The target was the CHC2 zinc finger domain-containing protein from Echinicola.

Target sequence: MNIKQASELSIIGFLEKLGIKPSKISGDSYFYHSPYRKENTPSFKVSASKNLWIDFGDNNYGGKVLDLVMKLKPGISVSDALHYIEDITGNSFSFHPQEPMEKEQDPK

Starting nanobody, numbered sequentially along the chain: QVQLQESGGGLVQAGGSLRLSCVASGRTSSVFEDVWFRQAPGKERKFVAAIEFLLTDYAESVKGRFTISRDNAKNTVHLQMNSLKPEDTAVYYCHSENLFTDEEYWGKGTQVTVSS

Computed backbone of the complex, before any changes:
């Protein structure tokens, strides 16, 4: 996965895969409590049609999926962030199978 | 209101380097696309490079020689220009678009002159 491919991923869909649900949906606008900072008011907005987020509680910082991952994992490299995104979204692409489920495995 | 001011232009010999800067005063958000354009005398303004978050794009004529970057903390966009050619001689303009409101802003330009 490259930066361009990551920039095309749905922010709303990515948050759903992380188990993060909006607090309110109003037309094109999806409002969340920030996924990367603690707050009592849902100040994180995603525009579905523009596929952009903005955090009004964080100096109007914003971006796309890759920028969000770099906020979620401070200090992560772009390369590692892209791999993380592939692992979350790429089950149908290059993600390896879950651990085998044939039989229980004893701890070694 | 957002105002853009370019700097770093000048006269340089072919093969040389320059670093352009564009300071966006009054900008309070990172949700912008920033673009460098250039205009040679008697010609139309042409795309040079763009940056939108971590995504960058370049005109074919400058790929491998020019690098666009952005420092959100300083509200500054840079264009590092290496291996300059006389064909790069132009006024370079900074352009910004607010991606939520579609408002656009232009700088006044900075002259780059590359002598042979």
């Amino acid at each position: 996965m490259n930066i361009k491919q990551a920039s095309e991923l749905s922010i709303i869909g990515f948050l759903e895969k992380l188990g993060i649900k909006p607090s309110k949906i109003s037309g094109d606008s999806y409002f969340y409590h920030s996924p990367y900072r603690k707050e009592n008011t849902p100040s994180f907005k995603v525009s579905a049609s523009k596929n952009l987020w903005i955090d009004f509680g964080d100096n109007n910082y914003g971006g796309k999926v890759l920028d969000l991952v770099m906020k979620l994992k401070p200090g992560i490299s772009v390369s590692d962030a892209l791999h993380y995104i592939e692992d979350i979204t790429g089950n149908s692409f290059s993600f390896h199978p879950q651990e085998p489920m044939e039989k229980e495995q004893d701890p070694k | 209101q957002v105002q853009l001011q370019e700097s770093g232009g000048g006269l340089v010999q072919a093969g040389g380097s320059l670093r352009l800067s564009c300071v966006a005063s009054g900008r309070t958000s990172s949700v912008f696309e920033d673009v460098w354009f250039r205009q040679a005398p008697g010609k139309e303004r042409k795309f040079v490079a763009a940056i939108e978050f971590l995504l960058t794009d370049y005109a074919e004529s400058v790929k491998g020689r020019f690098t666009i970057s952005r420092d959100n903390a300083k509200n500054t966009v840079h264009l590092q220009m290496n291996s300059l050619k006389p064909e790069d001689t132009a006024v370079y303009y900074c352009h910004s678009e607010n991606l939520f409101t579609d408002e656009e802003y232009w700088g006044k330009g900075t002259q780059v002159t590359v002598s042979s």

All structures here were modelled, and every verdict on binding is a prediction drawn from those models, not a measurement.

The T28S mutation in CDR1 was predicted to be neutral, so the starting design remained the parent sequence. Threonine and serine both only grazed the target's Asn59 and Asn60, suggesting that the missing methyl group had contributed little.

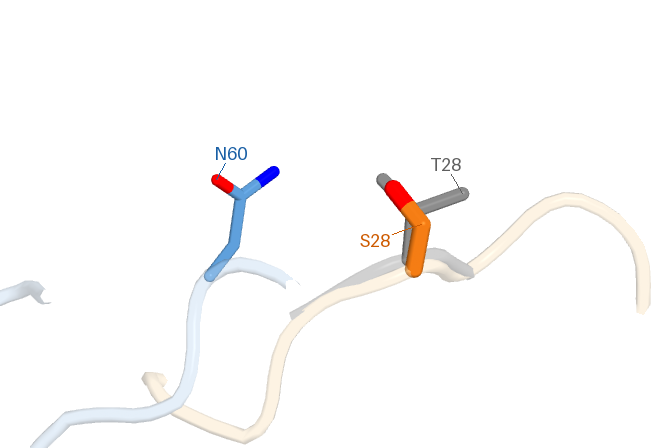
T28S beside target Asn60, with the old side chain (gray) overlaid on the new pose (side chain orange) and the target in blue. These views use one predicted model apiece and draw its polar contacts as dashes; the text counts only contacts that most of the models share.

S30A, also in CDR1, scored below the parent sequence and was dropped. The binder's Ser30 had rested against target Tyr61 and hydrogen-bonded to the backbone of Gly62. Alanine, which has no hydroxyl, kept neither contact, and the neighbouring Ser29 lost its hydrogen bond to target Asn60.

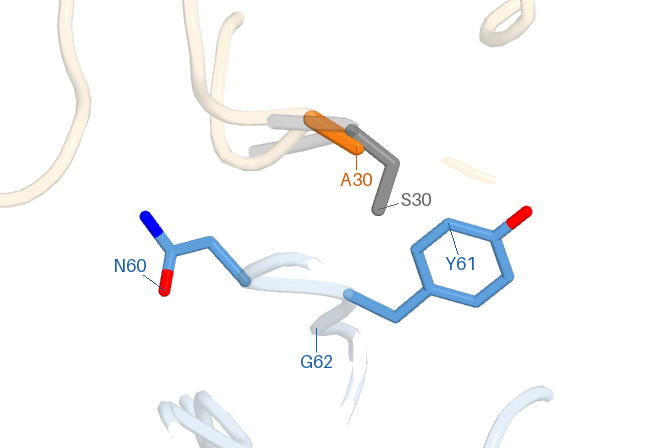
S30A with target Asn60, Tyr61 and Gly62.

With E33R in CDR1 and L55E in CDR2, predicted affinity was far higher, and this mutant became the parent sequence. The binder's Glu33 had lacked a steady partner, whereas Arg33 formed a salt bridge with target Asp106 and lay against Lys108 despite their like charges. Leu55 had touched target Ile3 and Lys4; Glu55 gave up Ile3 but formed salt bridges with Lys4 and Lys108. The binder's framework Phe47 also settled against target Gln105 and Asp106. Better charge pairing probably explained the gain, though neither mutation was tested alone.

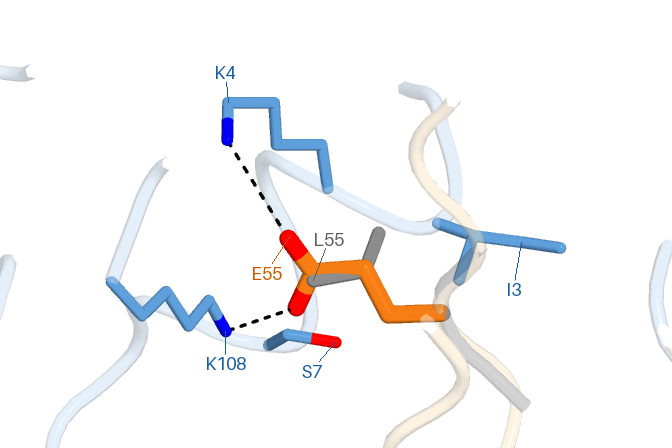
L55E with target Ile3, Lys4, Ser7 and Lys108, the old binder overlaid on the new pose.

S30V was predicted to be deleterious and was not kept. Valine made contact with target Tyr61 and Gly62 but could not replace serine's hydrogen bond to the Gly62 backbone. As with alanine, a nonpolar side chain seemed a poor match for this exposed stretch of main chain.

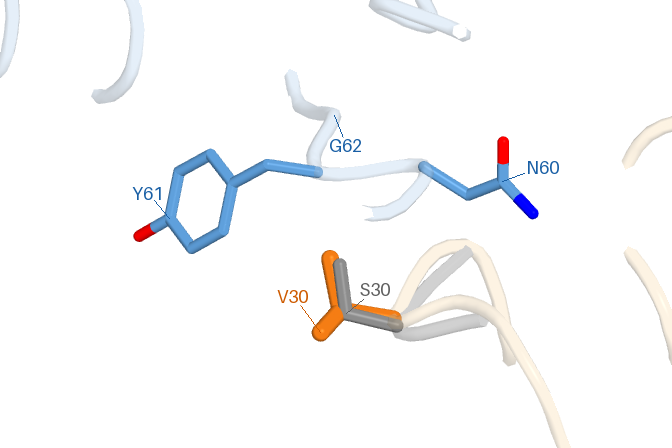
S30V with target Asn60, Tyr61 and Gly62.

The mutant combining R33G with D102T in CDR3 scored far below the parent sequence. Glycine removed the salt bridge to target Asp106, threonine removed the one to target Lys50, and the binder's Phe47 lost contact with target Gln105 and Asp106. The lost charge pairs were a likely cause, but their shares could not be separated.

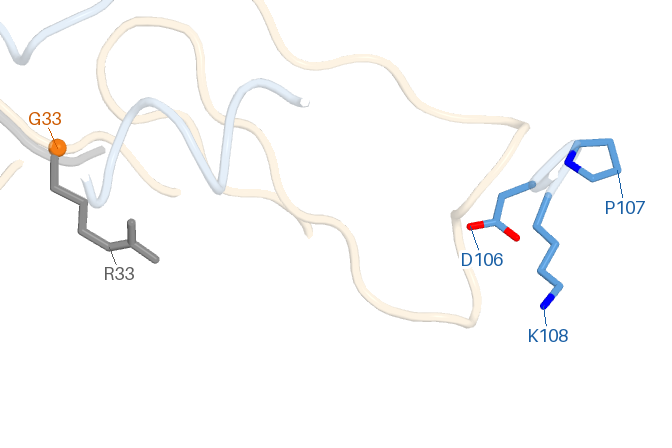
R33G with target Asp106, Pro107 and Lys108.

S30N raised predicted affinity and was carried into the parent sequence. Asparagine preserved the hydrogen bond to the backbone of target Gly62 and also lay against Tyr61, a contact serine no longer made in this background. Elsewhere, the binder's Glu55 gained a hydrogen bond to target Ser7. The longer polar side chain apparently offered both the bond and some extra surface.

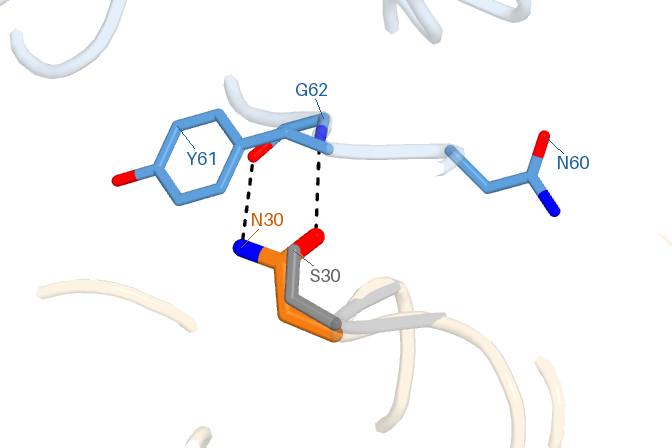
S30N with target Asn60, Tyr61 and Gly62.

L54Y in CDR2 scored level with the parent sequence, so leucine stayed. Leucine had touched target Leu66, while the larger tyrosine also reached Asp67, Met70 and Val78. The site had room for a ring, but the added contacts brought no predicted gain.

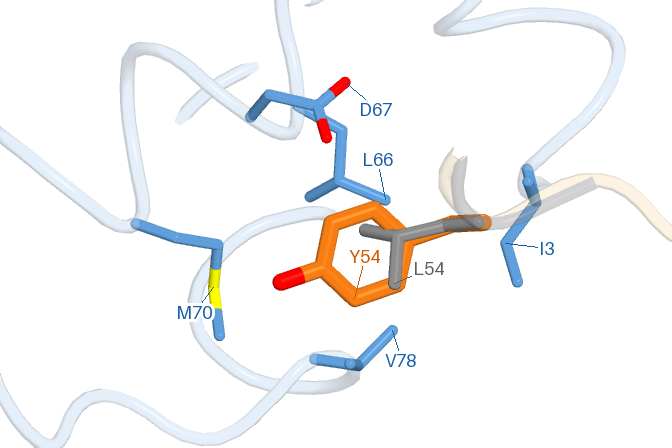
L54Y with target Ile3, Leu66, Asp67, Met70 and Val78.

Predicted affinity was far lower for the mutant carrying A50P and L54F in CDR2 with L99Y and F100T in CDR3. No reliable binding pose emerged, so its contacts could not be read. In the parent sequence, Leu54 had met target Leu66, and Leu99 and Phe100 had covered target Leu52 and Ile54 between them. Disturbing this hydrophobic contact, or straining the fold with proline, might have been responsible.

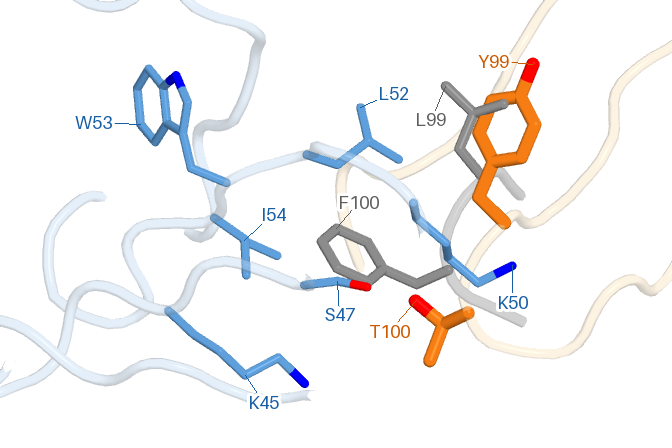
L99Y and F100T overlaid on the earlier pose, near target Lys50, Leu52, Trp53 and Ile54.

Together, the CDR2 mutations E52D and A59I were predicted to be deleterious. The binder's Glu52 had paired with target Lys64 and Lys108, but the shorter aspartate reached only Lys64. Ile59 lost alanine's contact with target Glu104, and the salt bridge from binder Arg33 to target Asp106 also disappeared. The hold on the target's C-terminal loop appeared to loosen, through either mutation or both.

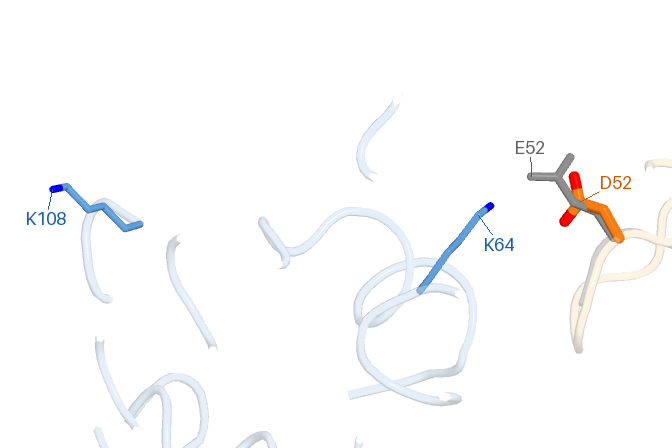
E52D with target Lys64 and Lys108.

R33W with T56E in CDR2 scored far below the parent sequence. Tryptophan could not reproduce arginine's salt bridge to target Asp106, and neither new residue found a steady partner. The binder's Phe47 also lost its backbone hydrogen bond to target Glu104 and its contacts with Gln105 and Pro107. Since Thr56 had only brushed target Lys4, losing arginine was the likelier cause, although this remained unproven.

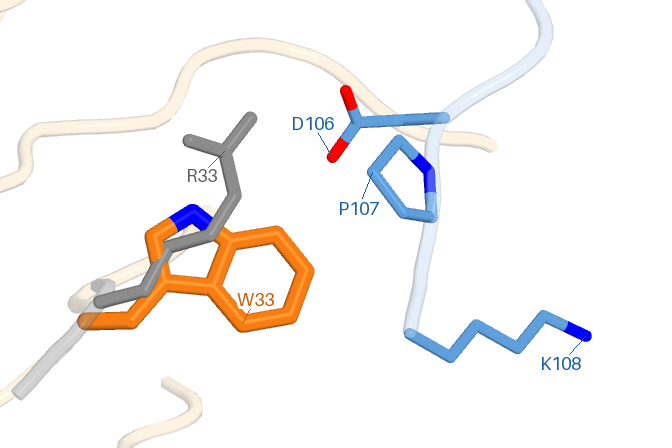
R33W with target Asp106, Pro107 and Lys108.

A CDR2 mutant with E52D, F53M, L54K and T56Y had far lower predicted affinity. The binder's Phe53 had spread across target Leu52, Gly62, Gly63, Lys64 and Asp67, whereas methionine retained only Gly63 and Lys64. Asp52 made neither of glutamate's salt bridges, and Tyr56 merely grazed target Glu104. Lys54 gained a salt bridge to target Asp67, which apparently could not offset the losses.

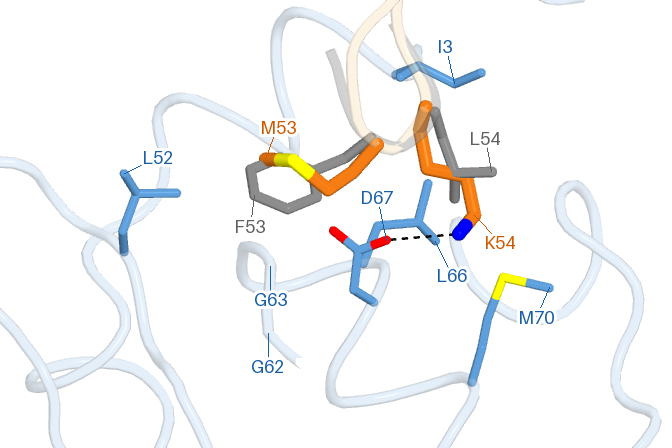
F53M and L54K with target residues including Leu52, Gly63, Leu66 and Asp67.

The pair R33P and D102N was predicted to be strongly deleterious. The model gave no trustworthy pose for this mutant. Both mutations removed charges that had formed salt bridges, to target Asp106 and Lys50 respectively, and proline may also have distorted the binder's backbone.

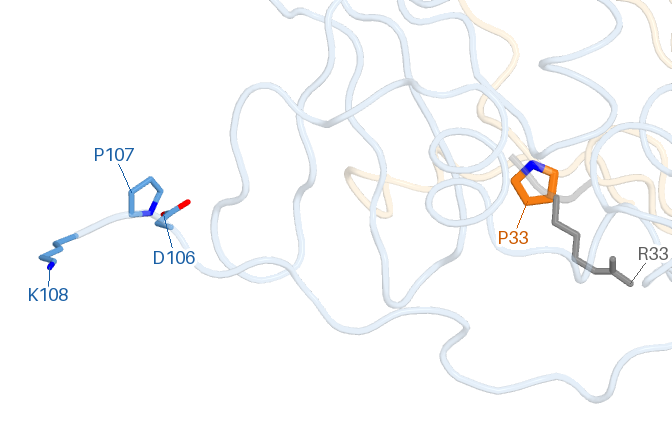
R33P with target Asp106, Pro107 and Lys108.

Combining S29H and V31L in CDR1 with E97R and F100L in CDR3 gave a mutant that scored above the parent sequence and replaced it. His29 kept serine's contact with target Asn60, and Leu31 kept valine's contacts with target Ile54 and Gly62. Arg97 only brushed target Lys108, while Leu100 sat more loosely on target Leu52 and Ile54 than phenylalanine had. The binder's Thr28 gained a backbone hydrogen bond to Asn60, but other contacts were lost, so the interface did not clearly explain the gain.

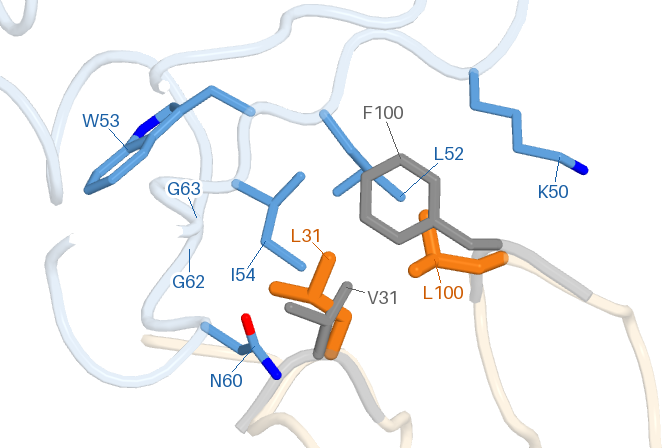
V31L and F100L with target residues including Leu52, Ile54 and Gly62.

Predicted affinity fell with L31G, and leucine was retained. Glycine left no side chain to meet target Ile54 and Gly62. The binder's His29 and Asn30 picked up contacts with those residues, but Phe53 lost target Leu52. Hydrophobic bulk at position 31 therefore seemed useful, and glycine's flexibility may have added to the cost.

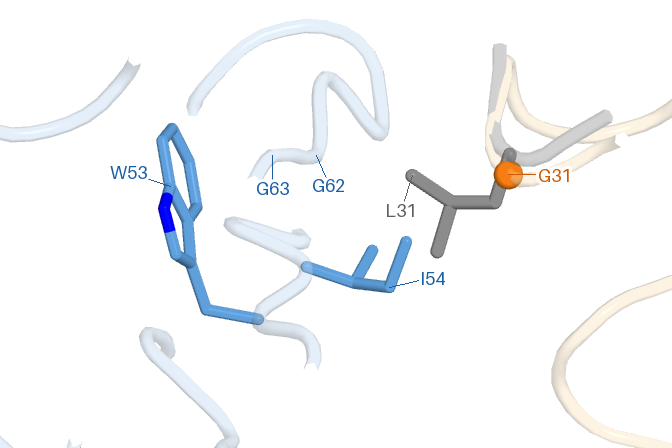
L31G with target Trp53, Ile54, Gly62 and Gly63.

The mutant bearing T28I, L54I, T56I and L100V scored below the parent sequence. Ile28 kept the backbone hydrogen bond to target Asn60, and Ile54 of the binder touched target Met70 as well as Leu66. Ile56 had no steady partner, and the shorter Val100 lost leucine's light contact with target Leu52 and Ile54. These small shifts pointed to no single cause.

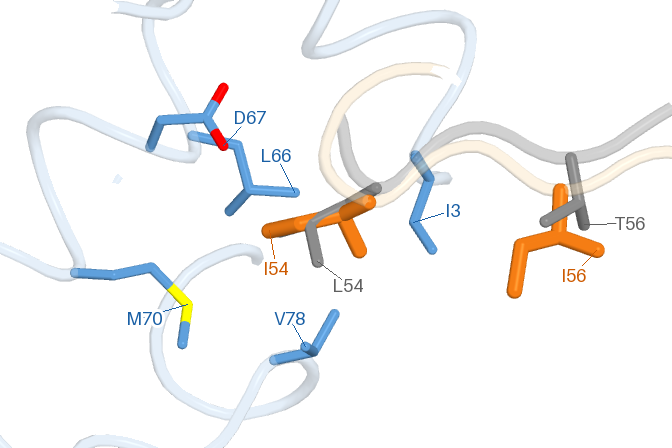
L54I and T56I with target Ile3, Leu66, Asp67, Met70 and Val78.

N30H, F53Y, L54M and E55S together gave far lower predicted affinity. No dependable pose was obtained. Serine could not form Glu55's salt bridges to target Lys4 and Lys108, and the other mutations altered residues that had met target Gly62, Leu52 and Leu66. Any of these changes could have contributed.

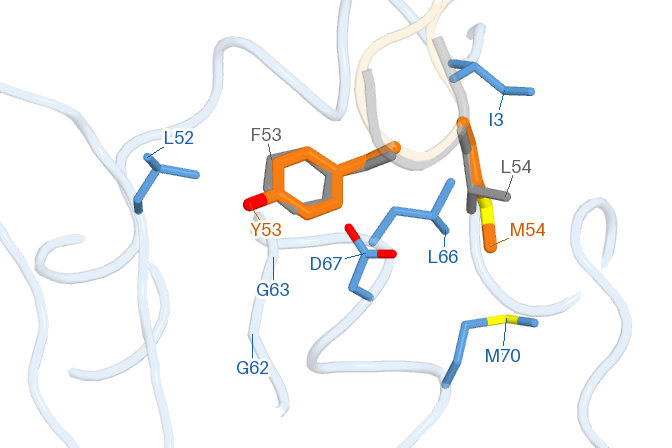
F53Y and L54M with target residues including Leu52, Gly63, Leu66 and Asp67.

The best design overall carried S29H, S30N, V31L, E33R, L55E, E97R and F100L. Its predicted affinity was far higher than that of the starting nanobody, and its interface was modelled with confidence.

Final sequence: QVQLQESGGGLVQAGGSLRLSCVASGRTHNLFRDVWFRQAPGKERKFVAAIEFLETDYAESVKGRFTISRDNAKNTVHLQMNSLKPEDTAVYYCHSRNLLTDEEYWGKGTQVTVSS

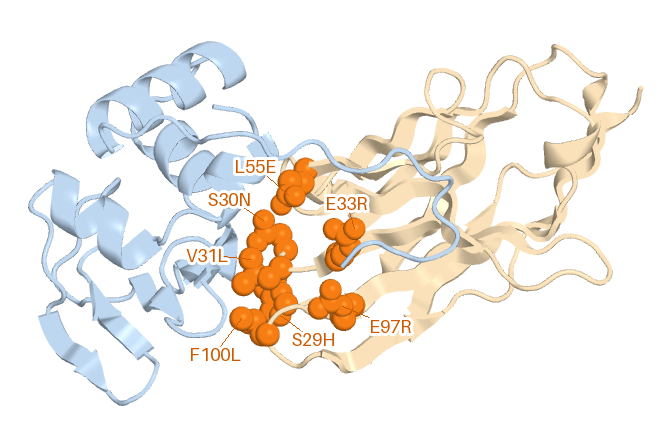
The final complex, with the target pale blue, the binder pale orange and side chains that differ from the start as orange spheres.

Overall, the predictions favored a binder that matched the target's charges around a hydrophobic patch. On the binder, that meant arginine at 33 facing target Asp106, and acidic residues at 52, 55, 57 and 102 facing target Lys64, Lys4, Lys108 and Lys50. Support for these came from combined mutations or modelled contacts alone. The clearest single-position evidence favored a hydrogen-bonding side chain at 30, preferably asparagine, for the target's Gly62 backbone, and a hydrophobic one at 31 against target Ile54. The favored designs also kept Phe53 over target Leu52, Gly63 and Lys64, and framework Phe47 along the C-terminal loop. Position 54 accepted leucine or tyrosine beside target Leu66. The predictions argued against alanine or valine at 30, glycine at 31, and combinations that removed salt bridges, shortened Glu52, replaced Phe53 or introduced proline.